A tryptophan on one of its helices was the most distinctive residue of the site on this target, a bacterial NIPSNAP domain-containing protein. It sat among other aromatic side chains, with charged residues nearby, and faced an 89-residue minibinder. All structures and binding changes described here were predicted by computation, not observed in experiments.

Target sequence: MPVVSQVNEPIHELRIYEIFKNNKEAFHERFRDHAARIMKTYGFKIVAIWESEQPNRTEFVYLLEWPDKKTLDDSWAKFKADKEWIEIKKQMAAKHGELVGEIQDRVLYLKDYSPSKSLLVNR

Starting binder: NVFENAGRDGLSRSEYERALAAVREVRRRFDSADVREALRLLRRIARAGSEREAERLTRELRRAVRRVNRAHGLSPDIVAELYSLLSPV

Here is the predicted structure of the unmutated complex.
Amino acid sequence: MPVVSQVNEPIHELRIYEIFKNNKEAFHERFRDHAARIMKTYGFKIVAIWESEQPNRTEFVYLLEWPDKKTLDDSWAKFKADKEWIEIKKQMAAKHGELVGEIQDRVLYLKDYSPSKSLLVNR
Amino acid sequence: NVFENAGRDGLSRSEYERALAAVREVRRRFDSADVREALRLLRRIARAGSEREAERLTRELRRAVRRVNRAHGLSPDIVAELYSLLSPV
Repeated sequence: MPVVSQVNEPIHELRIYEIFKNNKEAFHERFRDHAARIMKTYGFKIVAIWESEQPNRTEFVYLLEWPDKKTLDDSWAKFKADKEWIEIKKQMAAKHGELVGEIQDRVLYLKDYSPSKSLLVNR
Repeated sequence: NVFENAGRDGLSRSEYERALAAVREVRRRFDSADVREALRLLRRIARAGSEREAERLTRELRRAVRRVNRAHGLSPDIVAELYSLLSPV
């Protein structure tokens, strides 16, 4: 009888950031022009990026796909320690102040009745 | 060890040490209730028993730092240091 390893279906991570109407363009610049490309060098796979607008709240929302929890943990640790990224965060905070409010993070697992087993189109 | 178990929204050991140094620098200028709360939260982060607790306490620390900044207008260098340490993105 074969040892059944964990099924190697990907996991997902939904991140929801409160951003602010008065300087959200600076947040988008920082993410679009810097965070996204640095994330890619550490194996981040961004599925989609959204903005949500409500009367009292603007949110930046993005969905990541990971092969497993270990890769998620390792890649985040490397990204957070990246010297270019640390410096960009410092420069943008010094220039614009507060860019991010509350942050929510949800690890998600596709159900077997999901139409797709992976959400990335062009991996 | 809490720093081995810190999640993506928590603090590494080096981040913790830099945050503690920055908040102590703030305290030398502004000894307010929110600054004392930030220091208390850092002590609790160091003793957190789980990744989830460390992340929750780090979110509370971010809120306290934001209140200090709004009340006192921290220098751009202190803002840069603290905000870069307390948000992964």

Each variant was compared with the parent sequence, meaning the best design up to that point. Substitutions always refer to the binder.

## Pro76→Ser

Binder Pro76, in helix 4, rested against target Ala94. With serine there, predicted binding was preserved, and the parent sequence stayed. Ser76 only grazed the alanine, suggesting that close packing here mattered little.

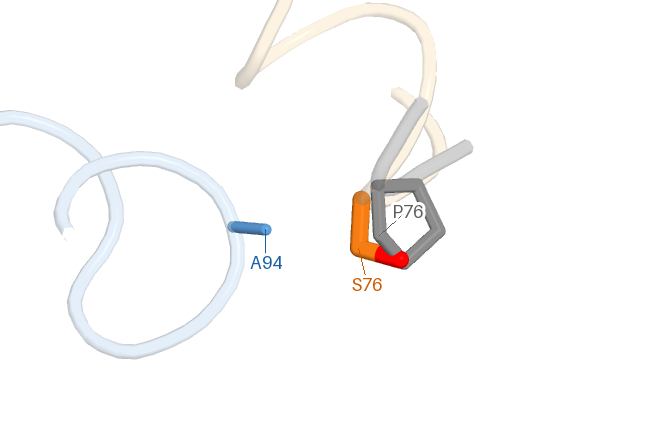
Pro76→Ser beside target Ala94, with the old side chain gray, the new one orange and target residues blue. Only one of the repeated predictions is pictured each time, with dashes for its possible hydrogen bonds; the discussion ignores those that don't recur across predictions.

## Tyr83→Val

Binder Tyr83, also in helix 4, lay against the target loop at Gly97 and Glu98. The predicted affinity conferred by valine trailed that of the parent sequence. Val83 met target Ala93 instead, probably being too short to cover the loop.

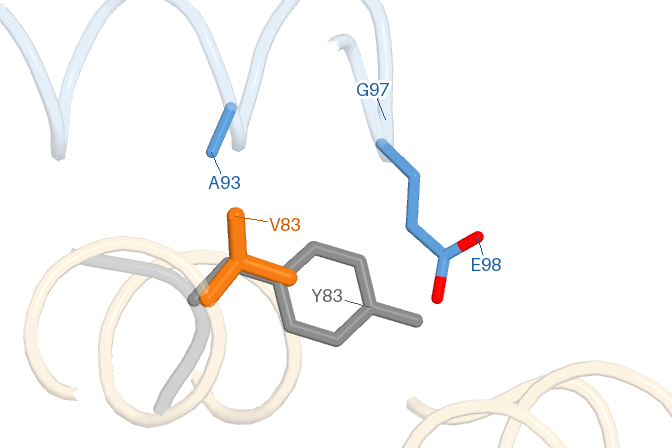
Tyr83→Val with target Ala93, Gly97 and Glu98.

## Glu15→Asn

Binder Glu15, in helix 1, formed a salt bridge with target Lys80. Modelled binding by this variant fell far behind the parent's. Shorter and uncharged, Asn15 merely brushed target Lys80 and Ile86, and several contacts elsewhere disappeared. The bridge may have helped position the whole binder.

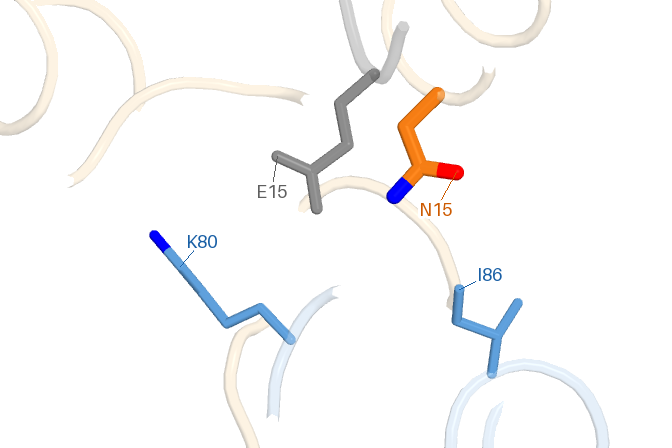
Glu15→Asn with target Lys80 and Ile86.

## Asp9→Gln

Binder Asp9, in the N-terminal loop, paired with target Arg15 while lying near the like-charged target Asp105. Glutamine diminished predicted binding. It made only glancing contacts, so the lost salt bridge apparently outweighed any relief from repulsion.

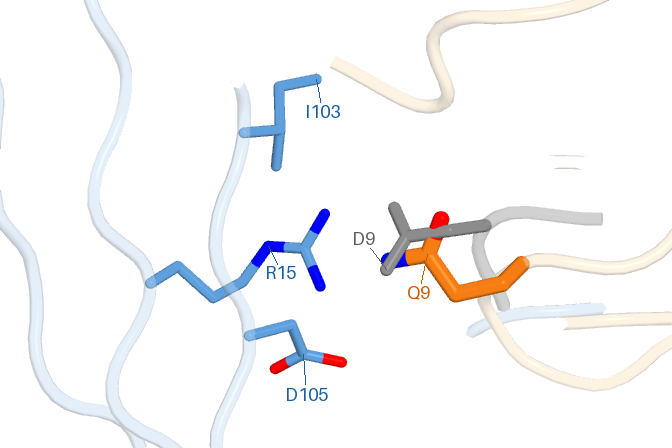
Asp9→Gln with target Arg15, Ile103 and Asp105.

## Pro76→Trp

Tryptophan replaced the binder proline that touched target Ala94. The computed affinity was below that of the parent sequence. The new ring found no stable contact, and binder Tyr83 lost target Gly97. Its bulk may have disturbed the seating of helix 4.

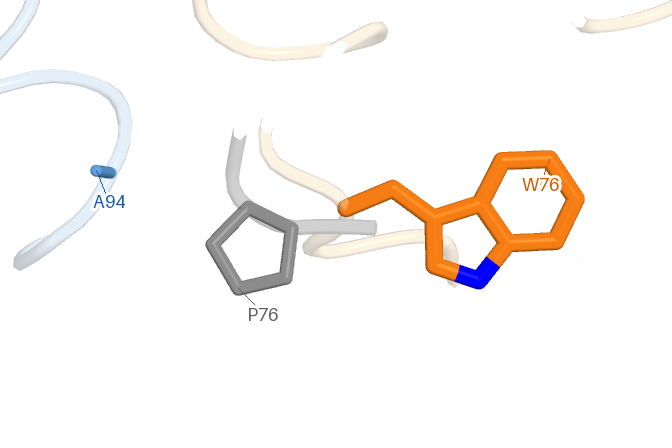
Pro76→Trp beside target Ala94.

## Val89→Arg

The binder's C-terminal Val89 nestled among target Tyr17, Phe31, Met39, Trp76, Phe79 and Trp85, with a backbone hydrogen bond to target Arg30. Predicted binding by the arginine variant trailed the parent's by a wide margin. The complex could not be placed reliably, leaving its contacts uncertain, but burying a long, charged side chain in a hydrophobic pocket is usually costly.

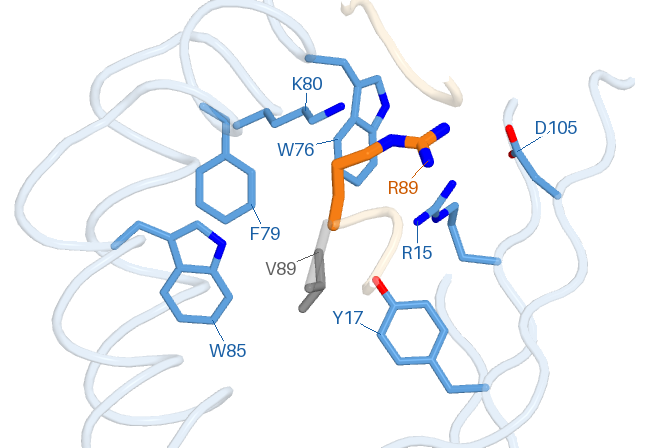
Val89→Arg with target residues including Tyr17, Trp76, Phe79 and Trp85.

## Arg62→Leu, Arg63→Lys and Arg70→Lys

In binder helix 3, Arg62 hydrogen-bonded to the backbone of target Gly101, while Arg63 and Arg70 formed salt bridges with target Glu102 and Glu98, respectively. Together, the substitutions sharply diminished predicted binding. Those interactions all lapsed, as did the bridge from binder Arg66 to target Glu102. Arginine's reach and broad hydrogen-bonding group may suit this acidic patch, although no single substitution could be blamed.

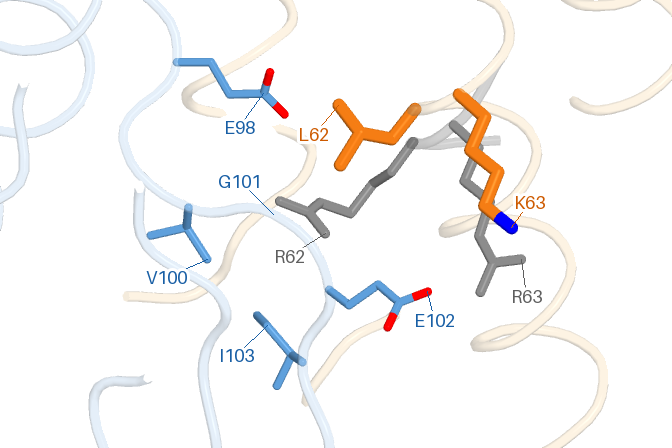
Arg62→Leu and Arg63→Lys near target Glu98, Gly101 and Glu102.

## Tyr83→Phe

This substitution removed the hydroxyl from the binder ring lying on target Gly97 and Glu98. The predicted affinity exceeded the parent's, and the variant became the new parent sequence. Phe83 still leaned on target Glu98, which gained a hydrogen bond from binder Asn69. The ring seemed to be the useful part, while the hydroxyl may have hindered the local fit.

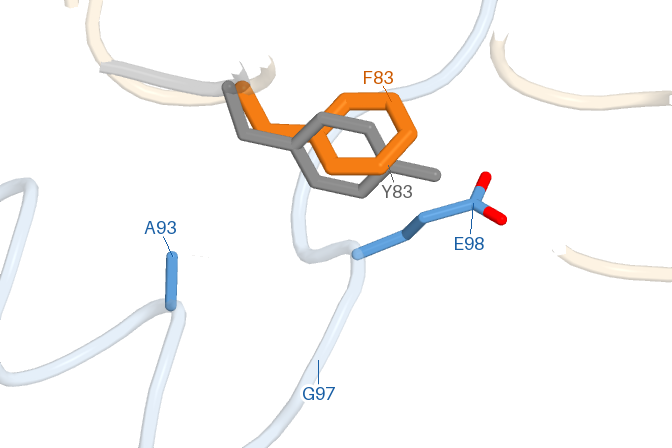
Tyr83→Phe with target Ala93, Gly97 and Glu98.

## Val89→Tyr

Tyrosine replaced the binder valine in the target's aromatic pocket. Modelled binding fell well short of the parent's. Tyr89 reached additional target residues, Phe27, Ala35 and Val100, but lost target Trp76. Binder Asp9 also lost its salt bridge to target Arg15, and binder Arg8 its backbone hydrogen bond to target Lys80. Accommodating the larger ring probably displaced the neighboring binder loop.

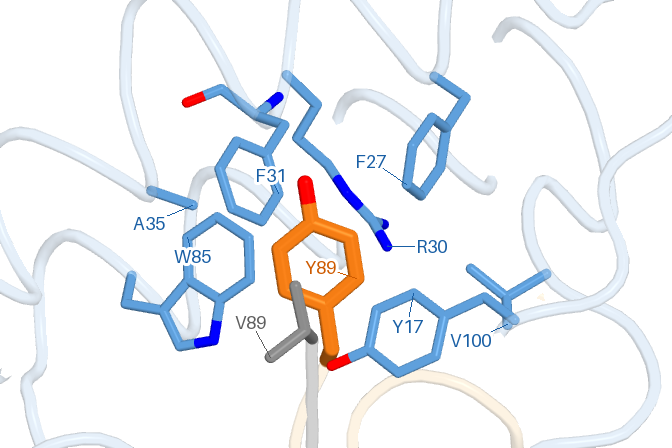
Val89→Tyr with target residues including Tyr17, Phe27, Phe31 and Trp85.

## Arg8→Pro

Binder Arg8, in the N-terminal loop, formed salt bridges with target Glu13, Asp73 and Asp105, but lay near positively charged target Arg15 and Lys69. It also packed against target Leu72 and Trp76. Proline enhanced predicted binding and was carried forward.

Pro8 kept that hydrophobic packing and the backbone hydrogen bond to target Lys80, while binder Glu51 gained a salt bridge to target Lys69. A stiffer loop and less repulsion may have more than repaid the lost bridges.

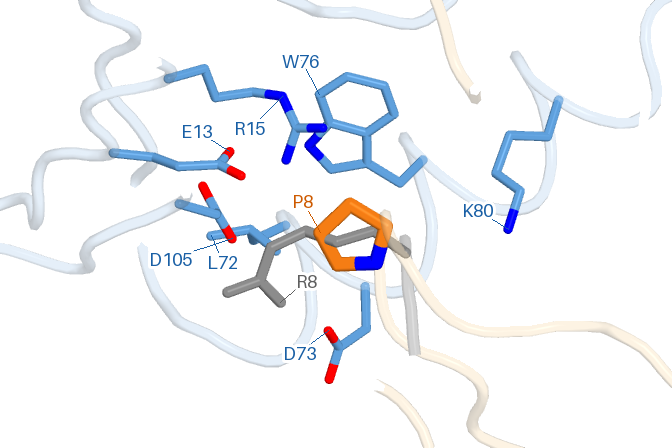
Arg8→Pro with target residues including Arg15, Leu72, Asp73 and Trp76.

## Glu15→Pro

Proline replaced the binder glutamate paired with target Lys80. The computed affinity was far below that of the parent sequence. Pro15 made no lasting contact, and binder Pro8 lost its hold on the target, although binder Arg62 gained contacts. As with asparagine, the missing charge was a likely cause, and proline may also have distorted helix 1.

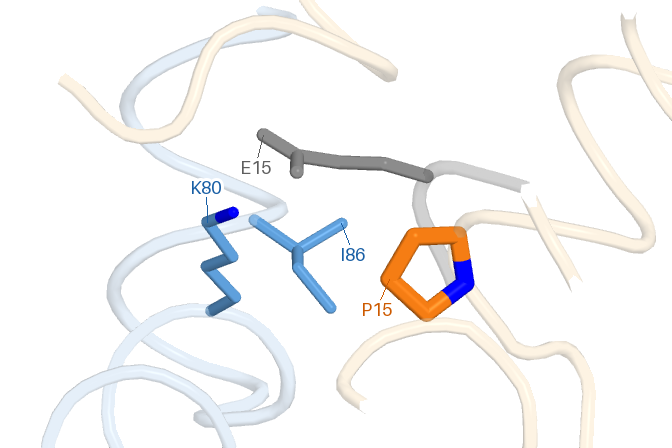
Glu15→Pro near target Lys80 and Ile86, with the old binder laid onto the new pose.

## Pro76→Arg

Arginine was placed where binder Pro76 met target Ala94. Predicted binding resembled that of the parent sequence, which was retained. Arg76 hydrogen-bonded to the alanine's backbone, apparently an even trade for the proline's packing.

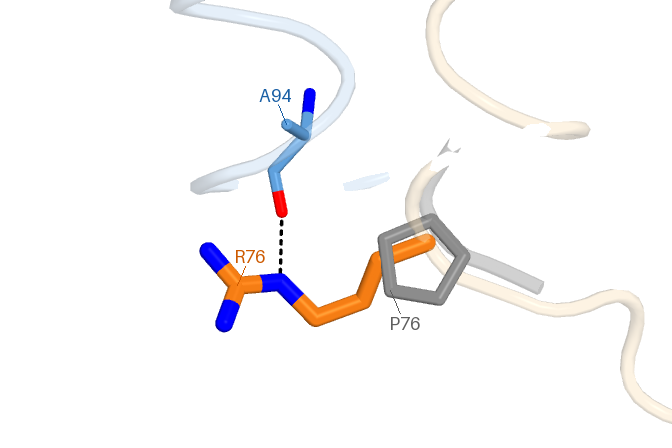
Pro76→Arg beside target Ala94.

## Asn1→Ser

Binder Asn1, at the start of the chain, had no persistent target contact. Serine left predicted binding about the same and was not kept. It too stayed clear of the target, which probably explained the tie.

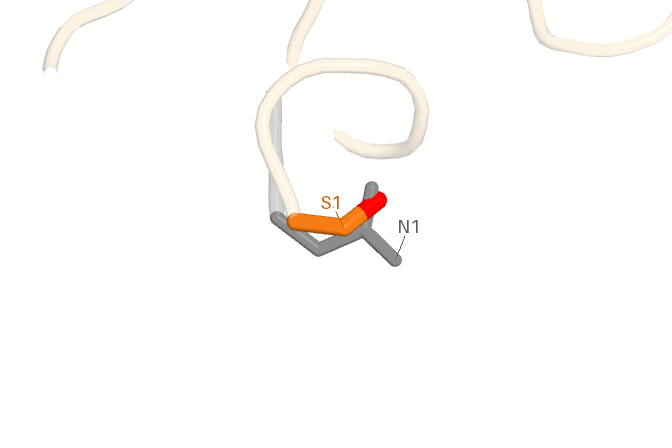
Asn1→Ser, with no target residue close enough to be drawn.

## Pro76→Arg, Val79→Ala and Leu85→Ala

In binder helix 4, Pro76 touched target Ala94, Val79 sat against target Ala93 and Gly97, and Leu85 had no regular target contact. The predicted affinity conferred by this combination exceeded the parent's, and all three substitutions were carried forward.

Arg76 packed on target Ala94, while Ala79 only skimmed target Ala93, which binder Phe83 now reached. Binder Arg66 gained a hydrogen bond to the backbone of target Gly101, and binder Pro8 shifted its packing from target Leu72 to target Arg15. Smaller side chains may have let the helix settle differently. Since Pro76→Arg alone had tied, at least one alanine seemed necessary, but neither was tested separately.

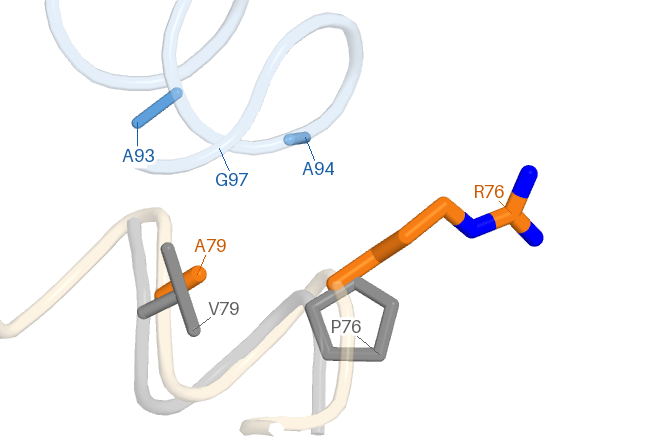
Val79→Ala and Pro76→Arg with target Ala93, Ala94 and Gly97.

## Asn5→Ser, Arg18→Glu and Arg66→Asn

Binder Asn5, in the N-terminal loop, hydrogen-bonded to target Asp74, and binder Arg18, in helix 1, lay near the like-charged target Lys90. Binder Arg66, in helix 3, engaged target Glu98, Gly101 and Glu102. Modelled binding by this variant trailed that of the parent sequence.

Ser5 lost the hydrogen bond, Glu18 formed no salt bridge with the lysine, and Asn66 held only target Glu98. The lost polar contacts plausibly outweighed the reduced repulsion, though the individual effects could not be separated.

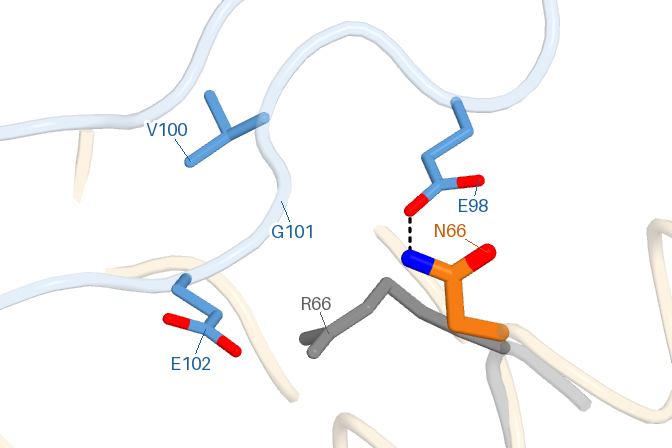
Arg66→Asn with target Glu98, Val100, Gly101 and Glu102.

## Phe83→Ala

Binder Phe83 covered target Ala93, Gly97 and Glu98. Alanine diminished predicted binding and was not adopted. Ala83 hardly reached target Ala93, and new packing by binder Ala80 apparently did not compensate. Like the valine result, this pointed to a need for a broad ring.

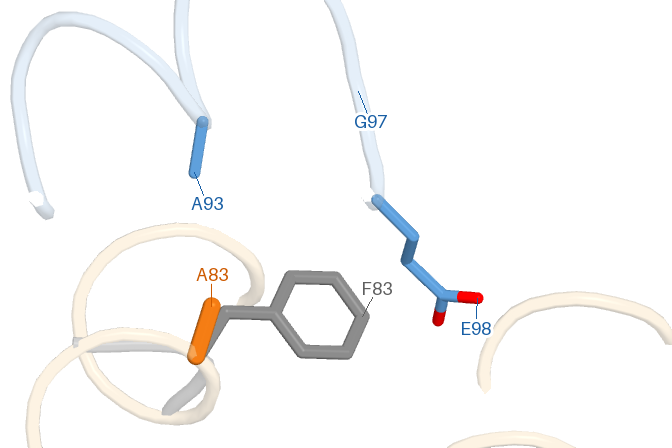
Phe83→Ala with target Ala93, Gly97 and Glu98.

## The resulting design

The best design carried Arg8→Pro, Pro76→Arg, Val79→Ala, Tyr83→Phe and Leu85→Ala. It was predicted to bind far better than the starting binder, with a confidently modelled interface.

Final binder: NVFENAGPDGLSRSEYERALAAVREVRRRFDSADVREALRLLRRIARAGSEREAERLTRELRRAVRRVNRAHGLSRDIAAELFSALSPV

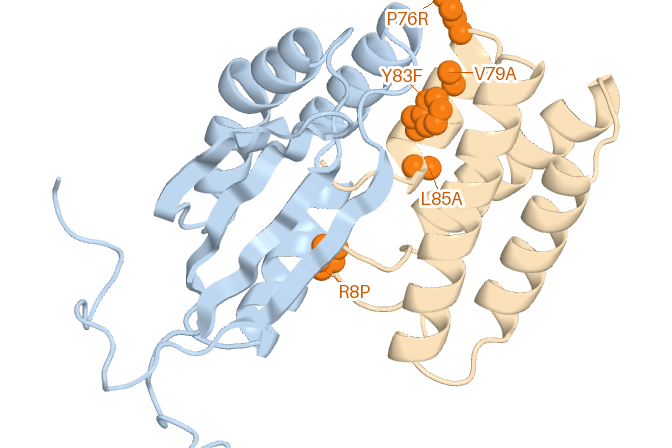
The whole final complex, with the target pale blue, the binder pale orange and side chains that differ from the start as orange spheres.

The predictions favored a compact hydrophobic residue, valine, at binder position 89 for the target's aromatic pocket, and phenylalanine at binder position 83 over target Ala93, Gly97 and Glu98. Proline was preferred to arginine at binder position 8, against target Trp76. Acidic side chains were favored at binder positions 9 and 15, pairing with target Arg15 and Lys80. Helix 3 fared best with its arginines, including 63, 66 and 70, facing target Glu98 and Glu102, though these were only tested in combinations.

Binder position 76 tolerated serine or arginine, and the alanines at 79 and 85 were supported only together with binder Arg76. In the binder, the predictions argued against a bulky or positively charged side chain at 89, a small one at 83, tryptophan at 76, and removing the negative charge at 9 or 15.